The target is a DNA-directed DNA polymerase from Desulfotomaculum copahuensis.

Target sequence: MIPMPSTHDILLCDLDAFFASVEQRDHPEYHGKPVIVGVRPDERGVVATCSYEARRYGIRSAMPMSRAVRLCPDAVFLPVDLARYRQVSAHVFAVYARFAAQIEPVSIDEAYIAVPPGKGVETAREIREEVRRELRRSFPPA

Starting binder sequence: MEIIEDFELDFKNISVYSYDGLYEILKEQIKTASPENKKMAKYLLRKLEKYAKSEDSFPFFPRFLREFRKFMKKLEKQ

Co-folded model of the target and the binder:
Amino acid sequence: MIPMPSTHDILLCDLDAFFASVEQRDHPEYHGKPVIVGVRPDERGVVATCSYEARRYGIRSAMPMSRAVRLCPDAVFLPVDLARYRQVSAHVFAVYARFAAQIEPVSIDEAYIAVPPGKGVETAREIREEVRRELRRSFPPA
Amino acid sequence: MEIIEDFELDFKNISVYSYDGLYEILKEQIKTASPENKKMAKYLLRKLEKYAKSEDSFPFFPRFLREFRKFMKKLEKQ
């Protein structure tokens, strides 16, 4: 008898610094610079995401933008371009669909997916590589 | 040039949850935790076992994992 009770392995896929990473990927002039995506520096509101370079200044998501400006006034401040981020996200979710028996989206940059039992680690590695490949193909550098 | 590779979109992490891994963690907590945490671990273990028996449990399994993760964060702070 082939054993079956298996519940699927579940992967929680969580894209890192998603909005800022899209901006840095699309704009080589932002490479290595602190990038902060959110409201304008003179508006009330919060940081949506920020790059790793910005994190060195203590900047984090959900921080008041006025505080982020004080911590790193020379950062690249960009508005949220949700239409573009949704387009990138759709390509990432298409990769998940190639591996997943089921997908439960959490947000634009986060999802749970079900994969065959015992295959979770191998599939996580494959998803990471396939997302990189898919984004290079669909959104190639300039 | 290699500049492009520094700017690839990547994952913060991809967390992998297996039945066996979750089961072992919860079983250990039942053996070793405070009475309150032991009660929660037993509750989560029962839910895990229930979901393992159901072929259509996936829509509800992310909810289980959110509860499990909240429990684990609580333990880290103790």
């Amino acid at each position: 008898m082939i054993p079956m009770p298996s519940t699927h392995d579940i992967l929680l896929c969580d894209l890192d610094a998603f909005f800022a990473s899209v901006e840095q990927r699309d704009h080589p002039e932002y490479h290595g610079k602190p990038v902060i995506v959110g409201v304008r520096p003179d508006e009330r509101g919060v940081v949506a995401t920020c790059s790793y370079e910005a994190r060195r200044y203590g900047i984090r998501s959900a921080m008041p933008m006025s505080r982020a400006v004080r911590l790193c006034p020379d950062a690249v401040f960009l508005p949220v371009d949700l239409a573009r981020y949704r387009q990138v996200s759709a390509h990432v979710f298409a990769v998940y669909a190639r591996f997943a028996a089921q997908i439960e989206p959490v947000s634009i940059d986060e999802a749970y997916i079900a994969v065959p039992p015992g295959k979770g680690v191998e599939t996580a590695r494959e998803i990471r590589e396939e997302v990189r490949r898919e984004l290079r193909r669909s959104f190639p550098p300039a | 040039m290699e500049i492009i590779e520094d700017f690839e979109l990547d994952f913060k992490n991809i967390s992998v949850y297996s039945y066996d891994g979750l089961y072992e963690i919860l079983k250990e907590q039942i053996k070793t935790a405070s009475p309150e945490n032991k009660k929660m671990a037993k509750y989560l273990l029962r839910k895990l076992e229930k979901y393992a028996k159901s072929e259509d449990s996936f829509p509800f399994f992310p909810r289980f994992l959110r509860e499990f993760r909240k429990f684990m964060k609580k333990l880290e702070k103790q």

The structures and effects described here are unverified predictions from a model, not measurements.

In round 1, the binder substitutions E8->K and F11->G were predicted to diminish binding relative to the starting design, the initial reference. E8 had formed salt bridges with the target's R132 and R136, whereas the like-charged lysine found no steady partner. F11 had rested against a largely hydrophobic target patch including L15, I127 and V131. Glycine, lacking a side chain, made only a backbone hydrogen bond to the target's Y52 in a shifted pose. Either loss could have been responsible.

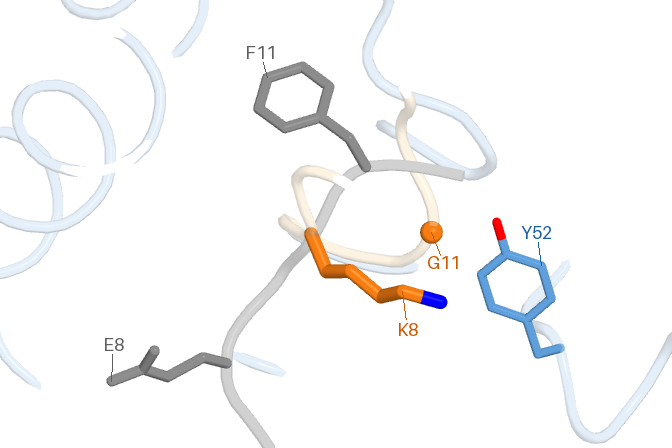
F11->G and E8->K near target Y52, with the old binder laid onto the new pose, old side chains gray, new ones orange and target residues blue. Here and below, any dashes link polar atoms that lie close in one sampled model; the text counts only contacts that most of the models share.

Round 2 introduced F58->H and L65->I in the binder's third helix, and predicted binding was on par with the reference. Histidine gave up phenylalanine's broad contact with target residues including I10, Y112 and A114, but formed a hydrogen bond to Q102 that may have compensated. Isoleucine, similar in size to leucine, still met the target's I10 and Y112.

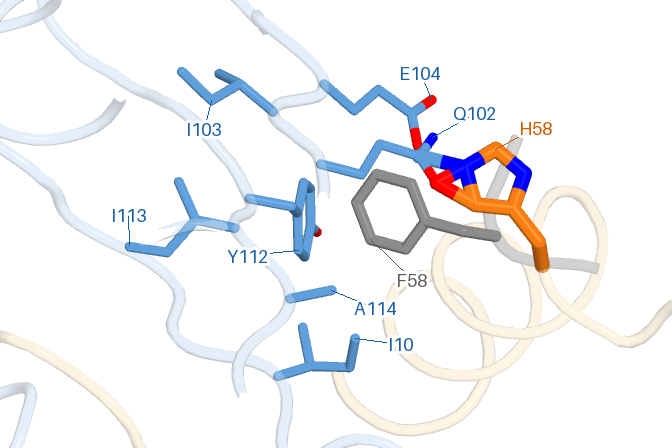
F58->H with target I10, Q102, E104 and Y112.

With I14->A and R69->V in round 3, the binder was expected to hold the target far less firmly. No reliable bound arrangement emerged. I14, in the binder's strand, had nestled against the target's L11, C13 and A124, while R69 had only grazed target L12 and Y112. Shrinking the well-packed isoleucine seemed the likelier cause, although it was not tested alone.

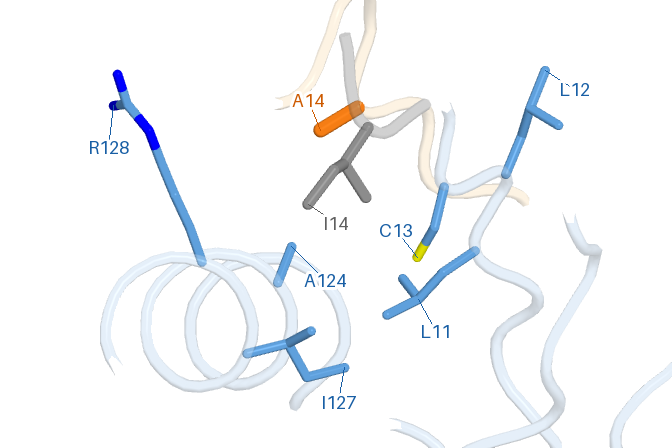
I14->A with target L11, C13 and A124.

In round 4, F58->Y and P62->Q conferred weaker predicted binding than the reference. Of the broad target surface covered by F58, tyrosine retained only I10. Glutamine kept proline's contact with the target's E104 but lost Y112. Both substitutions added polar groups, apparently without gaining hydrogen bonds to offset the lost packing.

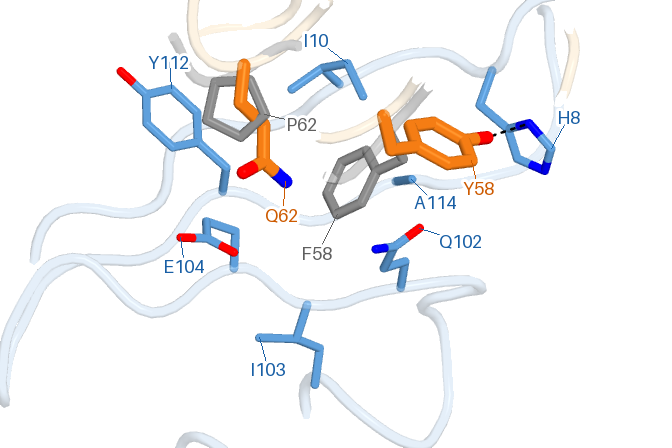
F58->Y and P62->Q with target I10, E104 and Y112.

Modelled binding after I14->Y and S18->K in round 5 was far worse than that of the reference. The binder could not be placed with confidence. Its S18 had merely brushed the target's D9, so suspicion fell mainly on tyrosine, whose large, polar-tipped ring may not have fitted the space beside target L11, C13 and A124.

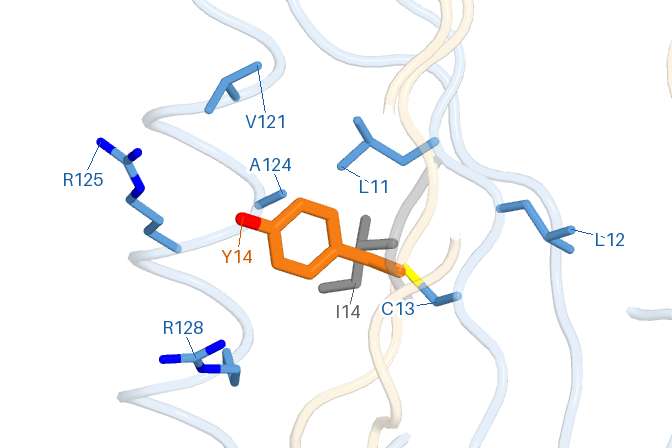
I14->Y with target L11, C13 and A124.

With N13->Y and Y17->P in round 6, the binder was predicted to grip far less firmly. The model found no dependable pose. The binder's N13 and Y17 had formed backbone hydrogen bonds with the target's D14 and I10, respectively, pairing strand with strand. Proline lacks an amide hydrogen and distorts strands, so it plausibly broke this pairing, though the new tyrosine may have contributed.

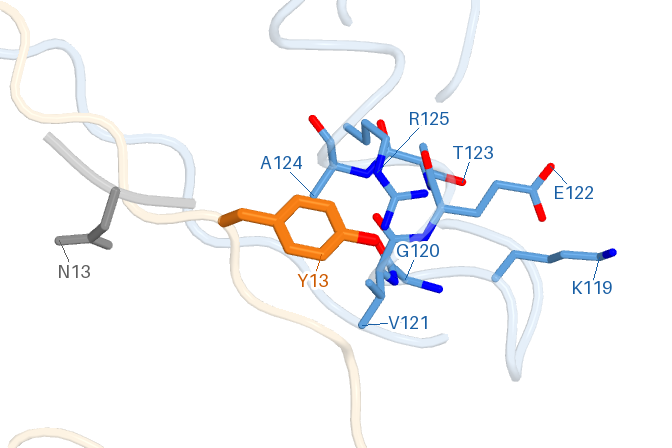
N13->Y with target G120, V121 and A124, the variant laid onto the earlier design's pose.

In round 7, F7->H and F58->L left predicted binding about unchanged. Histidine preserved the binder loop's contact with target H31 and added a hydrogen bond to the backbone of G32. Leucine covered much of the target surface beneath F58 but missed I113 and A114. The binder's D56 gained a hydrogen bond to target Q102, while its P62 and L65 lost some packing, so gains and losses may have cancelled.

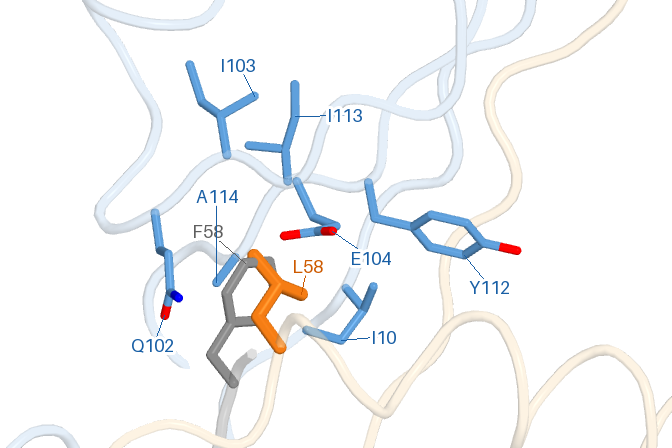
F58->L with target I10, Q102, E104 and Y112.

Round 8 combined Y17->V with F58->L, and computed binding was far worse than that of the reference. No trustworthy complex was obtained. Because F58->L had been tolerated alongside F7->H, valine was the stronger suspect. Valine can still form a backbone bond like that between Y17 and target I10, so the contacts did not explain the result.

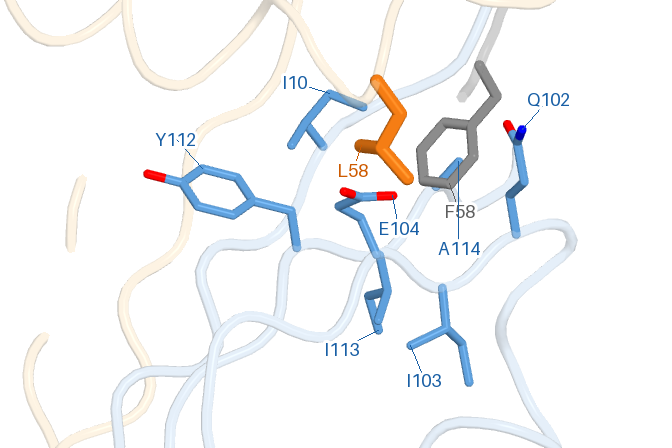
F58->L with target I10, Y112 and A114.

With F11->W and K12->I in round 9, the binder was predicted to hold the target more firmly. The pose shifted. Tryptophan lay against the target's L15, F18, S21, V22 and L135 and formed a backbone bond with D16. Isoleucine left lysine's place beside target D14 and D16 to meet L15, R128 and V131, which F11 had previously covered. Together, the two hydrophobic side chains probably filled this surface better, even though the binder's L9 lost target F18 and L135. This design became the reference.

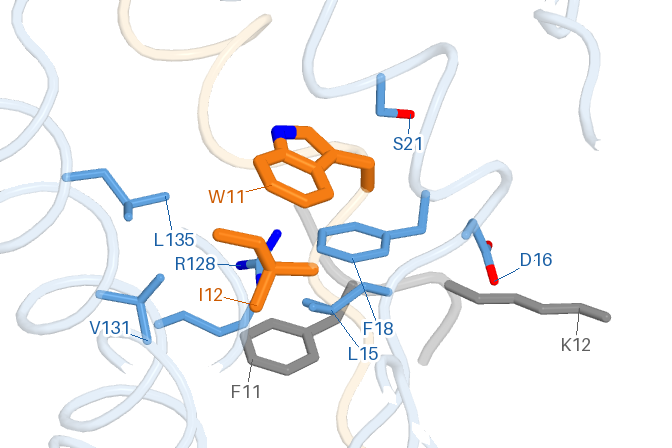
F11->W and K12->I with target L15, F18, R128, V131 and L135.

In round 10, N13->S and S15->Y conferred no appreciable change in predicted binding. Both strand positions kept their backbone bonds, while serine added a hydrogen bond to target D16 and tyrosine leaned against target L12. These gains may have been offset nearby, where the binder's W11 reached target R25 but lost L15, and its I12 lost V131.

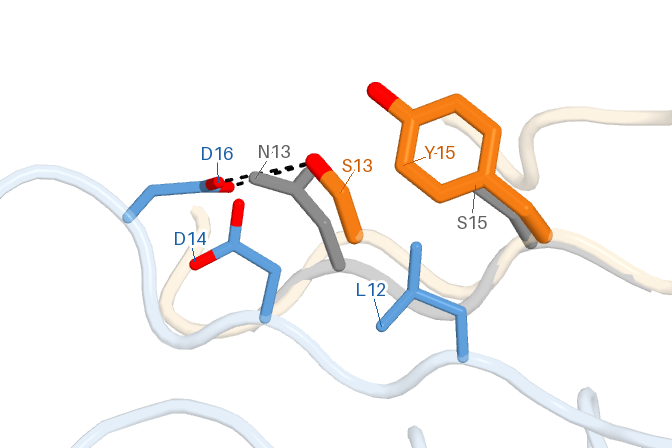
N13->S and S15->Y with target L12, D14 and D16.

Expected binding after E5->I and E55->K in round 11 matched that of the reference. Neither glutamate, each in a binder loop, had a steady partner. Isoleucine found none either, and lysine only skimmed the target's Q102, suggesting that both positions were peripheral.

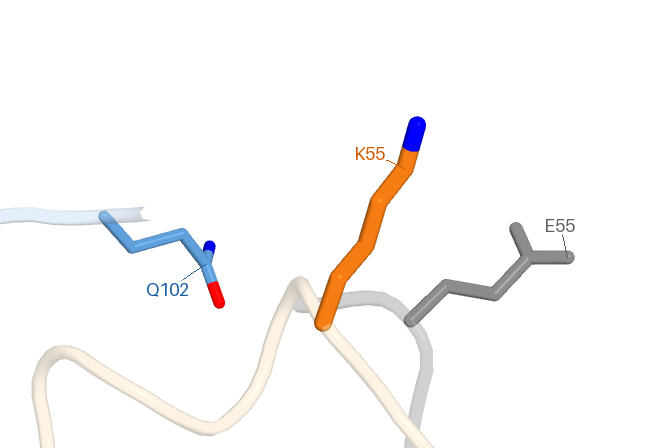
E55->K near target Q102, with the old binder laid onto the new pose.

With I14->K and Y17->L in round 12, the binder's modelled hold was far weaker. Its position on the target was again uncertain. I14 had been surrounded by the target's L11, C13, A124, I127 and R128, an unpromising environment for a positive charge. However, every replacement of the binder's Y17 had also accompanied a large decline, so the blame could not be divided.

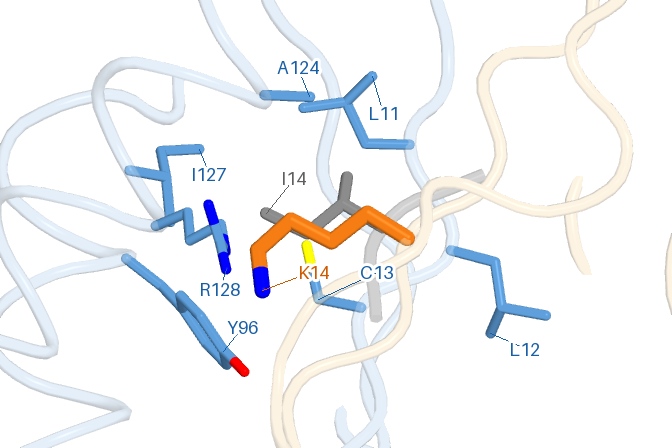
I14->K with target L11, C13, A124, I127 and R128.

In round 13, E5->W and Y19->F were predicted to leave binding much as it was. Tryptophan gave the binder's loop a new contact with target Y52. In the binder's first helix, removing the tyrosine hydroxyl exchanged packing against target T7 for glancing contacts with P5, T7, H8 and I10. The added aromatic contact brought no evident net benefit.

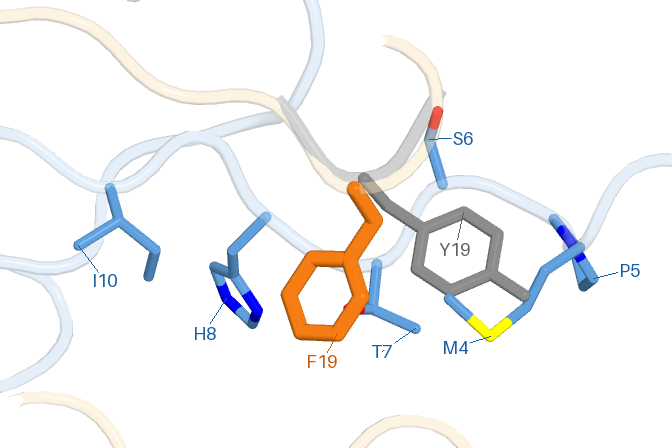
Y19->F with target P5, T7, H8 and I10.

Predicted binding after S18->T and P62->V in round 14 was better than that of the reference. Threonine, like serine, only grazed the target's D9, and valine met the same target residues as proline, E104 and Y112. Elsewhere, the binder's N13 gained a hydrogen bond to target D14, and its L9 moved from R128 to R136. The contacts offered no clear explanation, although valine may have suited the helix better by restoring a backbone amide hydrogen. Both substitutions were carried forward.

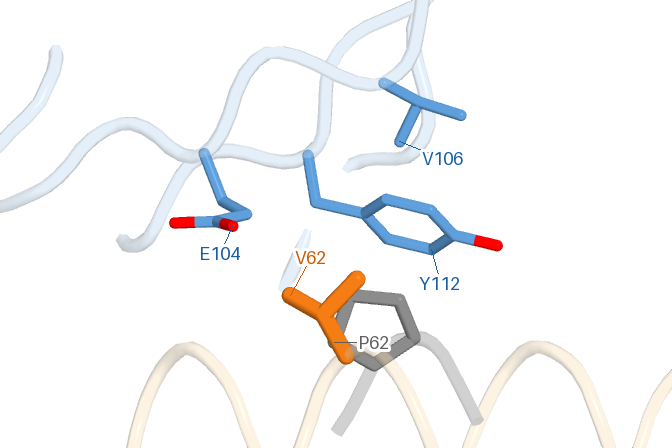
P62->V with target E104, V106 and Y112.

With D6->E and R69->M in round 15, the binder was expected to hold the target about as firmly. Neither acidic residue at position 6 made steady contact. Methionine kept arginine's contact with target L12 and added Y112, suggesting that a positive charge was dispensable there. The binder's L9 and N13 lost their recently gained interactions.

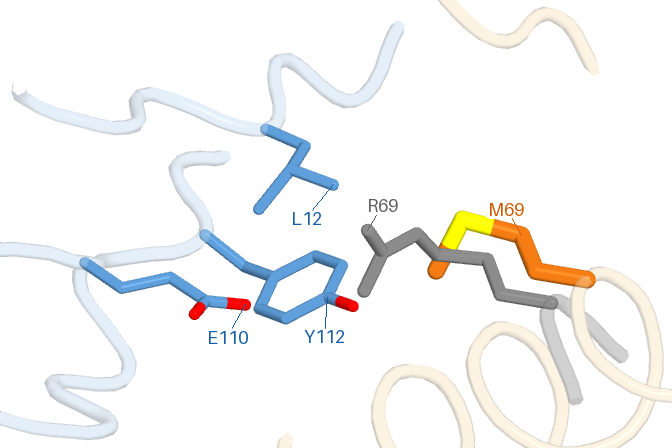
R69->M with target L12, E110 and Y112.

In round 16, S15->Y and P59->I conferred improved predicted binding. Tyrosine retained the backbone bond to target L12 and laid its ring against that residue. Isoleucine reached the target's E104, where proline had made no steady contact. This packing apparently outweighed small losses at the binder's L9, I12 and N13. S15->Y had brought no net gain in round 10, which hinted at a role for P59->I, but the partner substitution and background had both differed. This design became the reference.

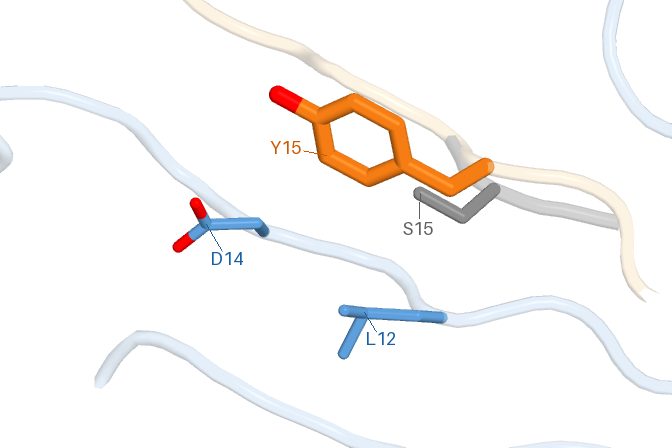
S15->Y with target L12 and D14.

Computed binding after A52->L and F58->W in round 17 was far worse than that of the reference. A52, in the binder's second helix, had hydrogen-bonded through its backbone to target S6, whereas leucine only touched that residue. Tryptophan kept most of phenylalanine's partners but lost target I103, and the binder's R69 gained a salt bridge with target E110. The larger side chains may have prevented close seating, though neither was tested alone.

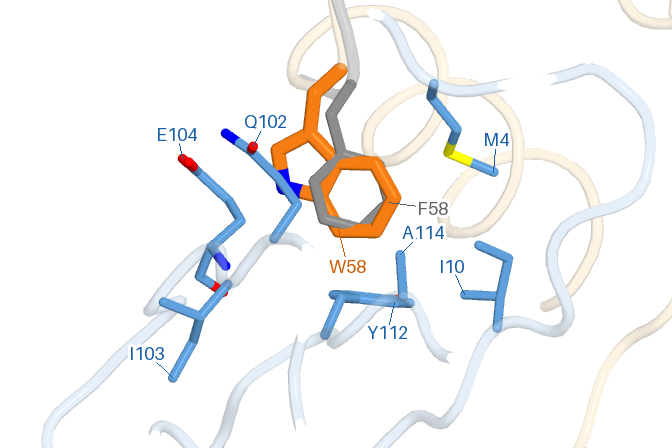
F58->W with target I10, Q102, I103, E104 and Y112.

The best design was that of round 16, carrying F11->W, K12->I, S15->Y, S18->T, P59->I and P62->V. It was predicted to bind far better than the starting design, with a confidently modelled interface.

Final binder sequence: MEIIEDFELDWINIYVYTYDGLYEILKEQIKTASPENKKMAKYLLRKLEKYAKSEDSFIFFVRFLREFRKFMKKLEKQ

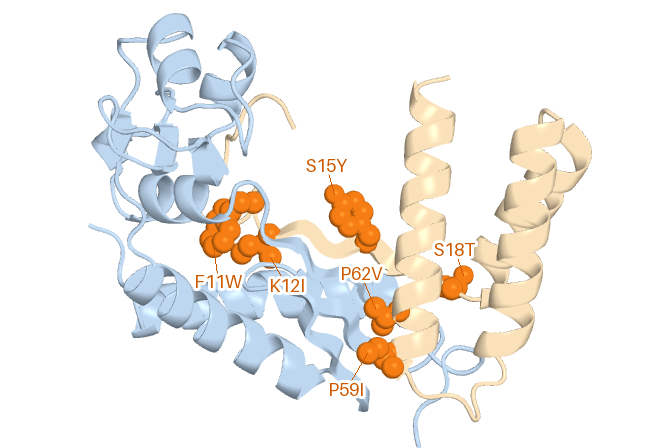
The final complex, with the target pale blue, the binder pale orange and side chains that differ from the start as orange spheres.

The predictions favored a binder strand paired through backbone bonds at positions 13, 15 and 17 with the target's D14, L12 and I10. Along it, they favored isoleucine at 14 against target L11, C13 and A124, tyrosine at 15 over L12, and retention of Y17. Just before the strand, tryptophan at 11 and isoleucine at 12 together suited the hydrophobic surface around target L15, F18, V131 and L135, while glutamate at 8 complemented the target's nearby arginines.

On the target surface formed by I10, E104 and Y112, the predictions favored nonpolar side chains from the binder's third helix: F58, I59, F61, V62 and L65. Histidine and leucine appeared tolerable at 58, and binder positions 5, 6 and 55 seemed permissive.

The changes to avoid were inferred from paired substitutions. Predicted binding fell when the binder's I14 became smaller, aromatic or charged, and whenever its Y17 was replaced. It also fell with lysine at 8 plus glycine at 11, with tyrosine at 58 plus glutamine at 62, and with added bulk at both 52 and 58.